The target is an NlpC/P60 domain-containing protein from a Saprospiraceae bacterium.

Target sequence: MLITSFIWSVFLLATLPGDYSCKKNLDTWVPEIAHRLSRDSIWYDARKGSDCSGMMHRLFDSLEQRCSNFDLPGRSYRDSKGLAAYYAKSKALEIVSDPLKSAKQIRTGMLLFFSYKPSAKGDKIPEGICHVGMVTGIQEGPDGNRVSGIELFHGHRPGTVASISTLRNAGKSSQAYRNGAQYWVAYAAID

Starting minibinder: MFDLAKYLSSDEDPKLLKKFMKKNPEYKKLIEKYRDDPKKVQLIIGKMMEILEENPELVDELLAM

Structure prediction before any mutation:
């Protein structure tokens, strides 16, 4: 009994991909890391690697310290366009044409991409991607059938510290889950 | 000639901010005044972006220019 259980456990461990082992902890690790980085009062500064995409790379560093088997973009994909291109190459970049519908797919550990221009149907990579953040949580509406808010960790803009914002369901697709004047145009699950 | 792109990360859109400064020349003057102080330039850019964030209809107007 113990010998057969040990052999089965060893076989199961040998056949599981390492990224599955990392990925199952995203619901715990991403909010923990995001809250820690938020408490560090990190001013937005691209020269110090603390702009929106730079804060994603810092979050990735912390994830990799927890589990080495994540498949995360390196700093050669420095900015938000580069991060989106990384996921588009593996067909892992999802285009947002209806934010109210896409919000139902969002989970902690997803990157959201933003542009001042809305996405067009058939885009592989939306035009003008200029911002990125990490989903740290989801707020549900009173009826439980809609997403009332998406919690996003990001380096927001110059003059701010990296923190968690809430993107709101505005009831209209054209206004839902915007980062201010920026449209939510794509997302990707980190893996 | 002032080059806003020297003060921006690659994530920031210089075209939109240039259009904002065309309509709000006091911000261009502030950036030129403090051009040798990158921290103050970043704060001024942050103020412009905050105004754009609070006024999506202004963004739509500027993008139509």
């Amino acid at each position: 009994m113990l010998i057969t259980s040990f052999i089965w456990s060893v076989f199961l461990l040998a056949t599981l991909p390492g990224d599955y082992s990392c990925k199952k902890n995203l619901d715990t690790w991403v909010p923990e890391i995001a809250h820690r980085l938020s408490r560090d009062s990190i001013w937005y500064d691209a020269r110090k690697g603390s702009d929106c995409s730079g804060m994603m790379h810092r979050l990735f560093d912390s994830l990799e310290q927890r589990c080495s088997n994540f498949d995360l973009p390196g700093r050669s994909y420095r900015d938000s366009k580069g991060l989106a291109a990384y996921y588009a190459k593996s067909k892992a970049l999802e285009i947002v044409s209806d934010p109210l519908k896409s919000a139902k797919q969002i989970r902690t550990g997803m990157l959201l991409f933003f542009s001042y221009k809305p996405s067009a149907k058939g885009d592989k990579i939306p035009e003008g991607i200029c911002h990125v953040g990490m989903v740290t949580g989801i707020q549900e509406g009173p009826d439980g059938n809609r997403v009332s808010g998406i919690e996003l960790f990001h380096g927001h803009r110059p003059g701010t510290v990296a923190s968690i914002s809430t993107l709101r369901n505005a009831g209209k697709s054209s206004q839902a889950y915007r980062n201010g004047a920026q449209y939510w145009v794509a997302y990707a699950a980190i893996d | 000639m002032f080059d806003l792109a020297k003060y921006l990360s690659s994530d920031e859109d210089p075209k939109l901010l240039k259009k904002f400064m065309k309509k709000n020349p006091e911000y261009k003057k502030l950036i030129e005044k403090y051009r040798d102080d990158p921290k103050k330039v970043q704060l001024i850019i942050g103020k412009m972006m905050e105004i754009l964030e609070e006024n999506p209809e202004l963004v739509d107007e500027l993008l139509a220019m």

All structures and binding effects described here are predicted by computation, not measured.

In what direction, if any, would L43V with E53Q move binding? The reference, meaning the best design so far, is initially the starting binder. In its third helix, Leu43 grazes the target's Gly159, while Glu53 hydrogen-bonds to His156, forms a salt bridge with Arg157 and rests on Gly180.

Sharply downward, by prediction. The variant has no reliable docked structure. Neutral glutamine cannot keep the salt bridge, which may matter, but valine's share is unknown.

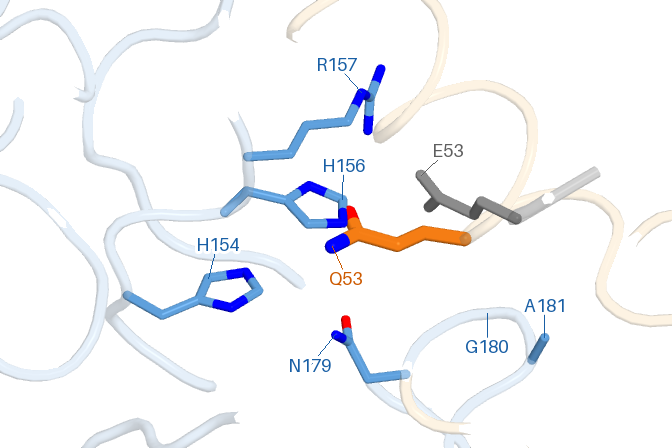
E53Q overlaid on the reference's pose near target His156, Arg157 and Gly180, with the old side chain gray, the new one orange and target residues blue. These views use one predicted model apiece and draw its polar contacts as dashes; some don't hold up in repeat predictions, and the text doesn't count them.

Which way does binding go with L16Q, P56Y and V59T? The binder's Leu16, in helix 1, packs against target Tyr116. In helix 4, Pro56 meets Ala181 and Val59 meets both.

Predicted binding deteriorates greatly. Tyr56 still reaches Ala181, but Gln16 and Thr59 lose steady contact, and Glu50 loses its salt bridge to target Arg157. Polar side chains probably cover Tyr116's ring less well.

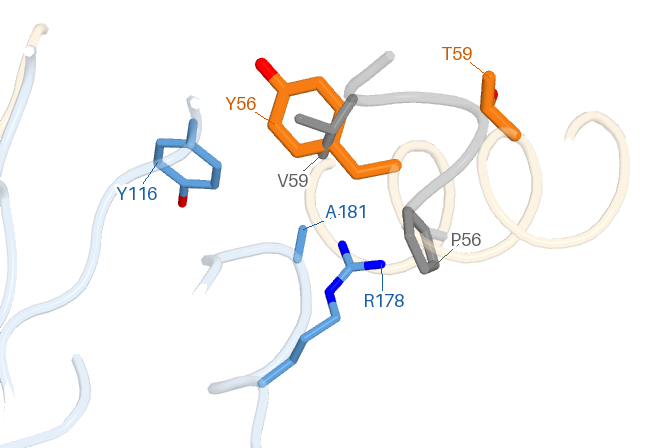
P56Y and V59T beside target Tyr116, Arg178 and Ala181.

What are K6E, M49F and L63F likely to do? The binder's loop residue Lys6 has no lasting contact, Met49 in helix 3 lies against target Arg157 and Pro158, and Leu63 in helix 4 against Tyr116.

They are predicted to enhance binding, and this variant becomes the reference. Glu6 brushes target Arg47, Phe49 packs on Pro158 and Phe63 on Tyr116. The binder's Ile45 also reaches Pro158 and Gly46's backbone hydrogen-bonds to Arg157, though Glu50's salt bridge goes. Aromatic rings plausibly suit proline and tyrosine surfaces, but no substitution is isolated.

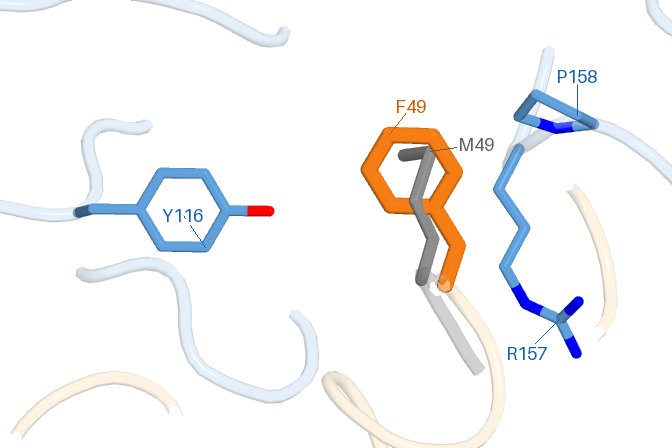
M49F beside target Tyr116, Arg157 and Pro158.

Would L8A leave the binder holding on any differently? Leu8, in the opening loop, only skims target Ala46.

Yes, more strongly in the model, so L8A is kept. Ala8 also just skims Ala46, but the binder's Ser10 now meets target Cys130, Glu12 pairs with Lys81, and Asp11 leaves the like-charged Asp79. The smaller side chain may let the loop settle more favorably.

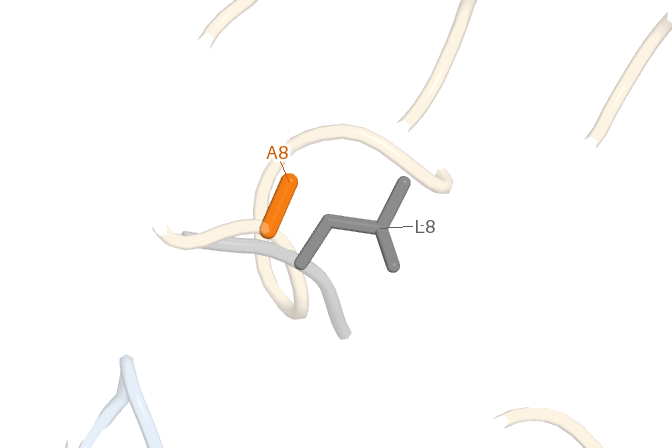
L8A, with no target residue near enough to draw.

Where does F63Q stand relative to the reference? The binder's Phe63 lies against target Tyr116.

Behind it in predicted binding. Gln63 hardly reaches Tyr116, suggesting that a flexible, polar amide replaces ring packing poorly.

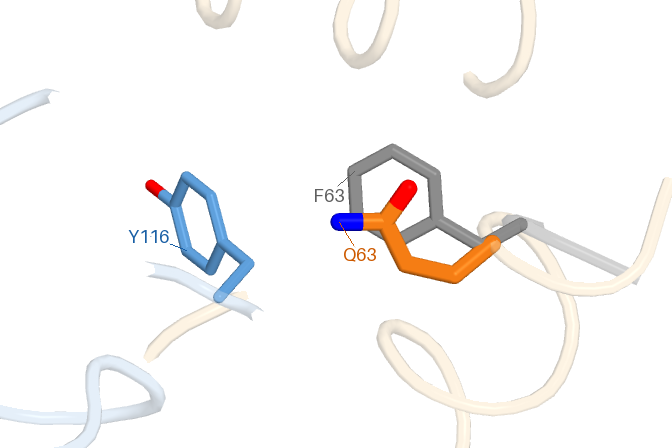
F63Q beside target Tyr116.

Is F63A, which replaces the same partner of target Tyr116, enhancing, neutral or detrimental?

Strongly detrimental to computed affinity. Ala63 makes no steady contact. This larger loss than with glutamine suggests that reaching Tyr116 matters.

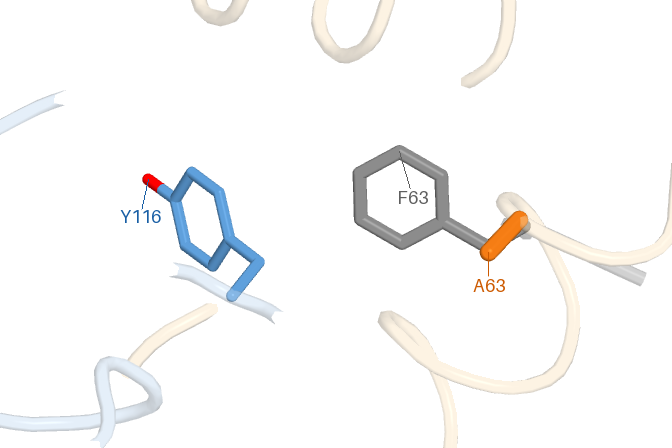
F63A beside target Tyr116.

In what direction would K22E, Q42N and F63Q together move binding? The binder's Lys22, in helix 1, has no stable contact; Gln42, in helix 3, hydrogen-bonds to target Asp45; and Phe63 covers Tyr116.

Predicted binding stays about level, and the reference stands. Glu22 remains out of contact, Asn42 lightly touches target Tyr44, Asp45, Pro158 and Gly159, and Gln63 grazes Tyr116 and Lys117. Since F63Q alone is unfavorable, one or both companions may compensate.

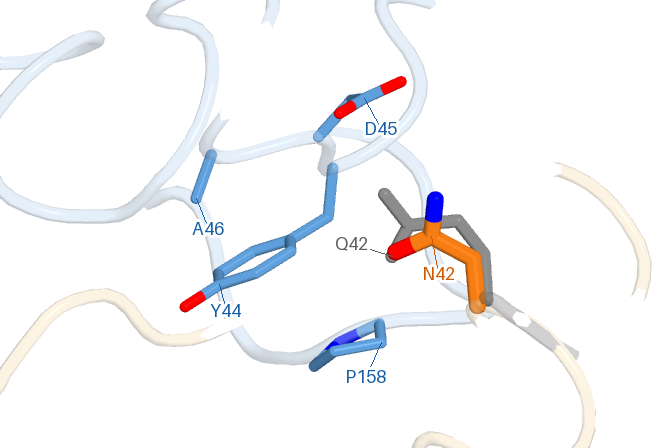
Q42N near target Tyr44, Asp45 and Pro158.

Which way does binding shift with L30E? Leu30, in the binder's second helix, has no steady target contact.

Steeply downward in the prediction. Glu30 makes none either, yet the binder's Asp11 and Glu12 lose salt bridges to target Lys81, and Asp11 approaches the like-charged Asp51. A charge replacing leucine may disturb the binder's own packing and thereby its interface.

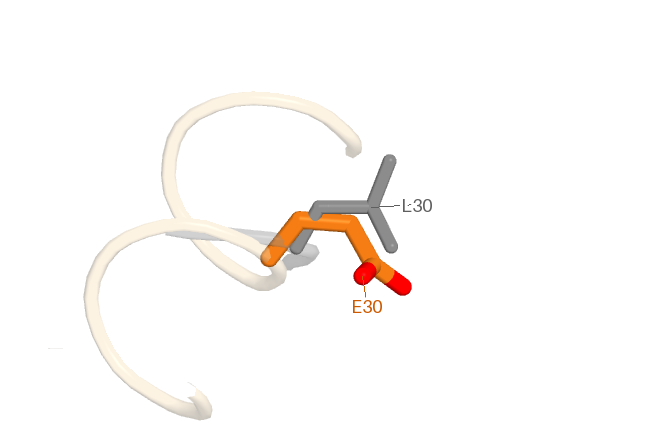
L30E, with no target residue within drawing range.

What are P14Y and Q42N likely to do? The binder's Pro14, in helix 1, makes no lasting contact, while Gln42 packs on and hydrogen-bonds to target Asp45.

They greatly enhance predicted binding, and both are carried forward. Tyr14 has no steady contact and Asn42 only light ones, but the binder's Glu12 now packs on target Tyr116 and Asp13 hydrogen-bonds to it, while Asp11 lets go of Lys81. Replacing proline may reshape this part of helix 1, although Q42N could also contribute.

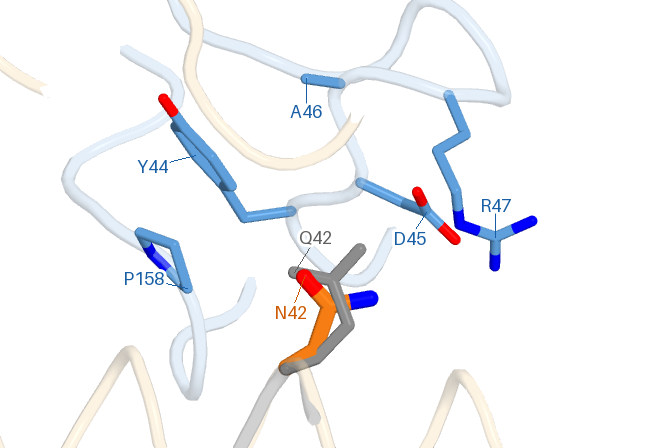
Q42N beside target Tyr44, Asp45, Arg47 and Pro158.

Would L16Y, E50Y and V59N make the binder bind differently? Its Leu16 touches target Tyr116, Glu50 in helix 3 touches Arg157, and Val59 touches Tyr116 and Ala181.

Yes, it is expected to bind more weakly. Tyr16 loses contact, Tyr50 stays on Arg157, and Asn59 keeps Tyr116 and hydrogen-bonds to its backbone but leaves Ala181. That bond may not repay the lost nonpolar packing.

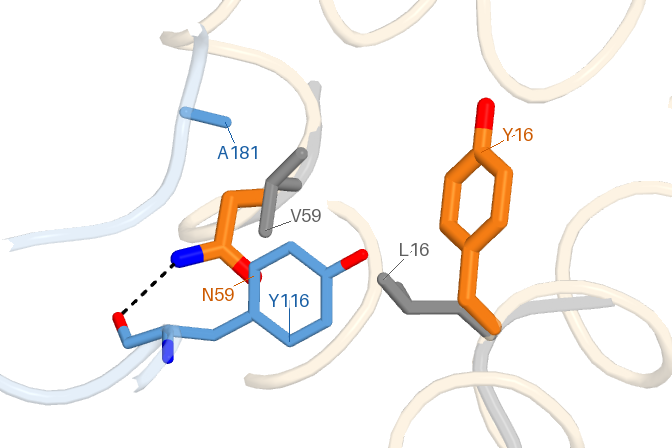
V59N and L16Y near target Tyr116 and Ala181.

Where does Y7R stand against the reference? The binder's loop residue Tyr7 packs on target Arg47.

Far behind in modelled binding. Arg7 still touches Arg47 but brings positive charges together, and the binder's Pro38 loses its contact there. Repulsion probably replaces a favorable meeting of ring and cation.

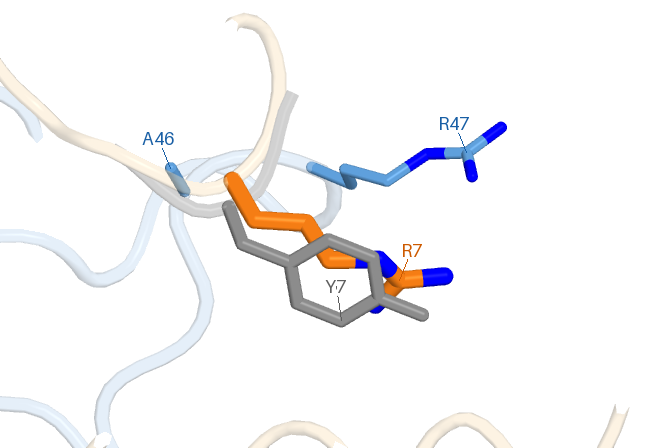
Y7R beside target Ala46 and Arg47.

How should L16K with N42F be classified? The binder's Leu16 rests on target Tyr116, and Asn42 brushes Tyr44, Asp45, Pro158 and Gly159.

As highly detrimental to predicted affinity, with no dependable bound arrangement. Lysine may spoil nonpolar packing, or phenylalanine may crowd the space around position 42.

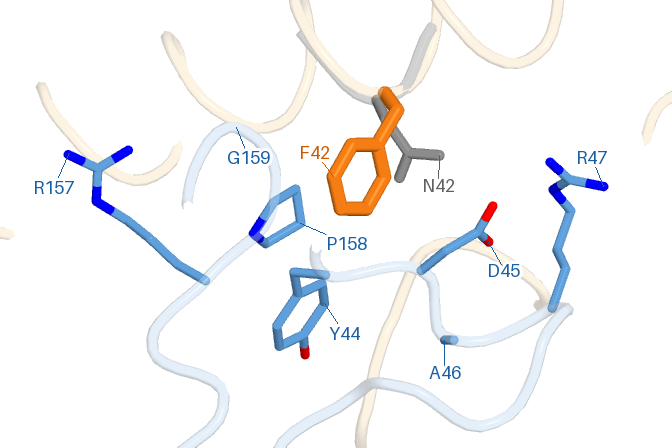
N42F overlaid on the reference's pose near target Tyr44, Asp45, Pro158 and Gly159.

In what direction would E50S and E53K move binding? The binder's Glu50 packs on target Arg157, while Glu53 bridges to that arginine and contacts His156 and Gly180.

Far downward, by computation, and no convincing complex emerges. Both negative charges near Arg157 vanish and a positive one arrives, so charge mismatch is a likely cause.

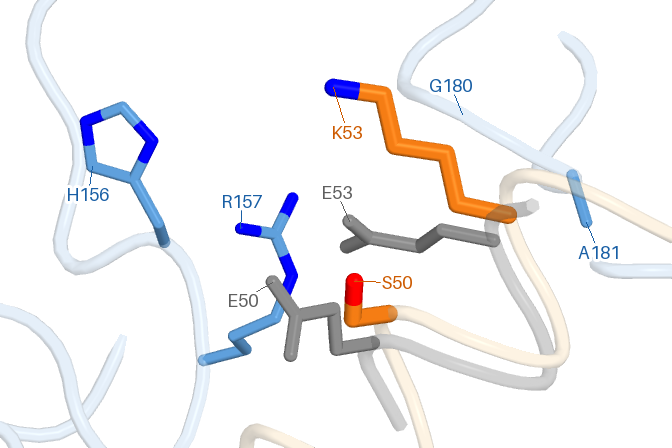
E53K and E50S near target His156, Arg157 and Gly180.

Which way does binding go with E6T? The binder's Glu6 now packs against target Arg47.

There is essentially no predicted change, and Glu6 stays. Thr6 packs there too, so negative charge seems dispensable at this position.

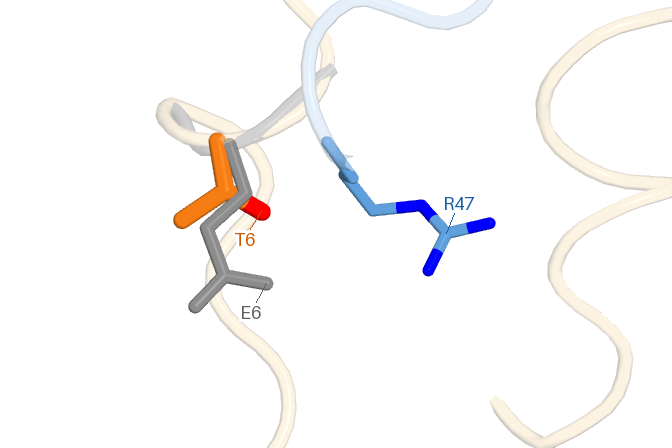
E6T beside target Arg47.

What are E12Q, E53L and F63W likely to do? The binder's Glu12 pairs with target Lys81 and touches Tyr116 and Gly128; Glu53 engages His156, Arg157 and Gly180; and Phe63 covers Tyr116.

Little, the prediction suggests, so the reference remains. Gln12 hydrogen-bonds to target Ser115 and the backbones of Tyr116 and Gly128. Leu53 packs on Tyr116 and Gln182, and Trp63 on Tyr116 and Lys117. The binder's Glu50 regains its salt bridge to Arg157, perhaps standing in for Glu53. Gains and losses may cancel.

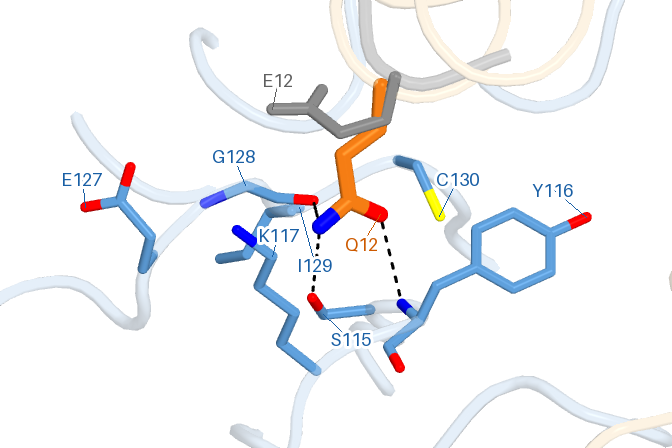
E12Q among target Ser115, Tyr116, Gly128 and Cys130.

The best design carries K6E, L8A, P14Y, Q42N, M49F and L63F, and is predicted to bind far better than the starting one.

Final sequence: MFDLAEYASSDEDYKLLKKFMKKNPEYKKLIEKYRDDPKKVNLIIGKMFEILEENPELVDELFAM

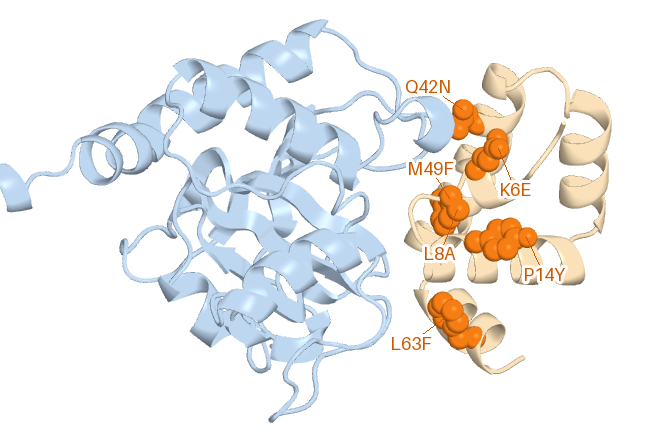
The final complex, target pale blue and binder pale orange, with side chains that differ from the start as orange spheres.

The predictions favor surrounding target Tyr116 with nonpolar binder side chains: Leu16, Val59 and a large aromatic at 63, joined by Glu12 and a hydrogen bond from Asp13. Target Pro158 is covered by Ile45 and Phe49, and Ala181 by Pro56 and Val59. Target Arg157 appears to want an acidic partner, from Glu53 or perhaps Glu50, while Arg47 prefers tyrosine to arginine at position 7. Small Ala8 is favored, as is Tyr14 together with Asn42.

The predictions argue against positive charges facing either arginine, a small or polar residue at 63, and glutamate in place of Leu30. Replacing Leu16 also looks risky, although it is only ever changed alongside other residues.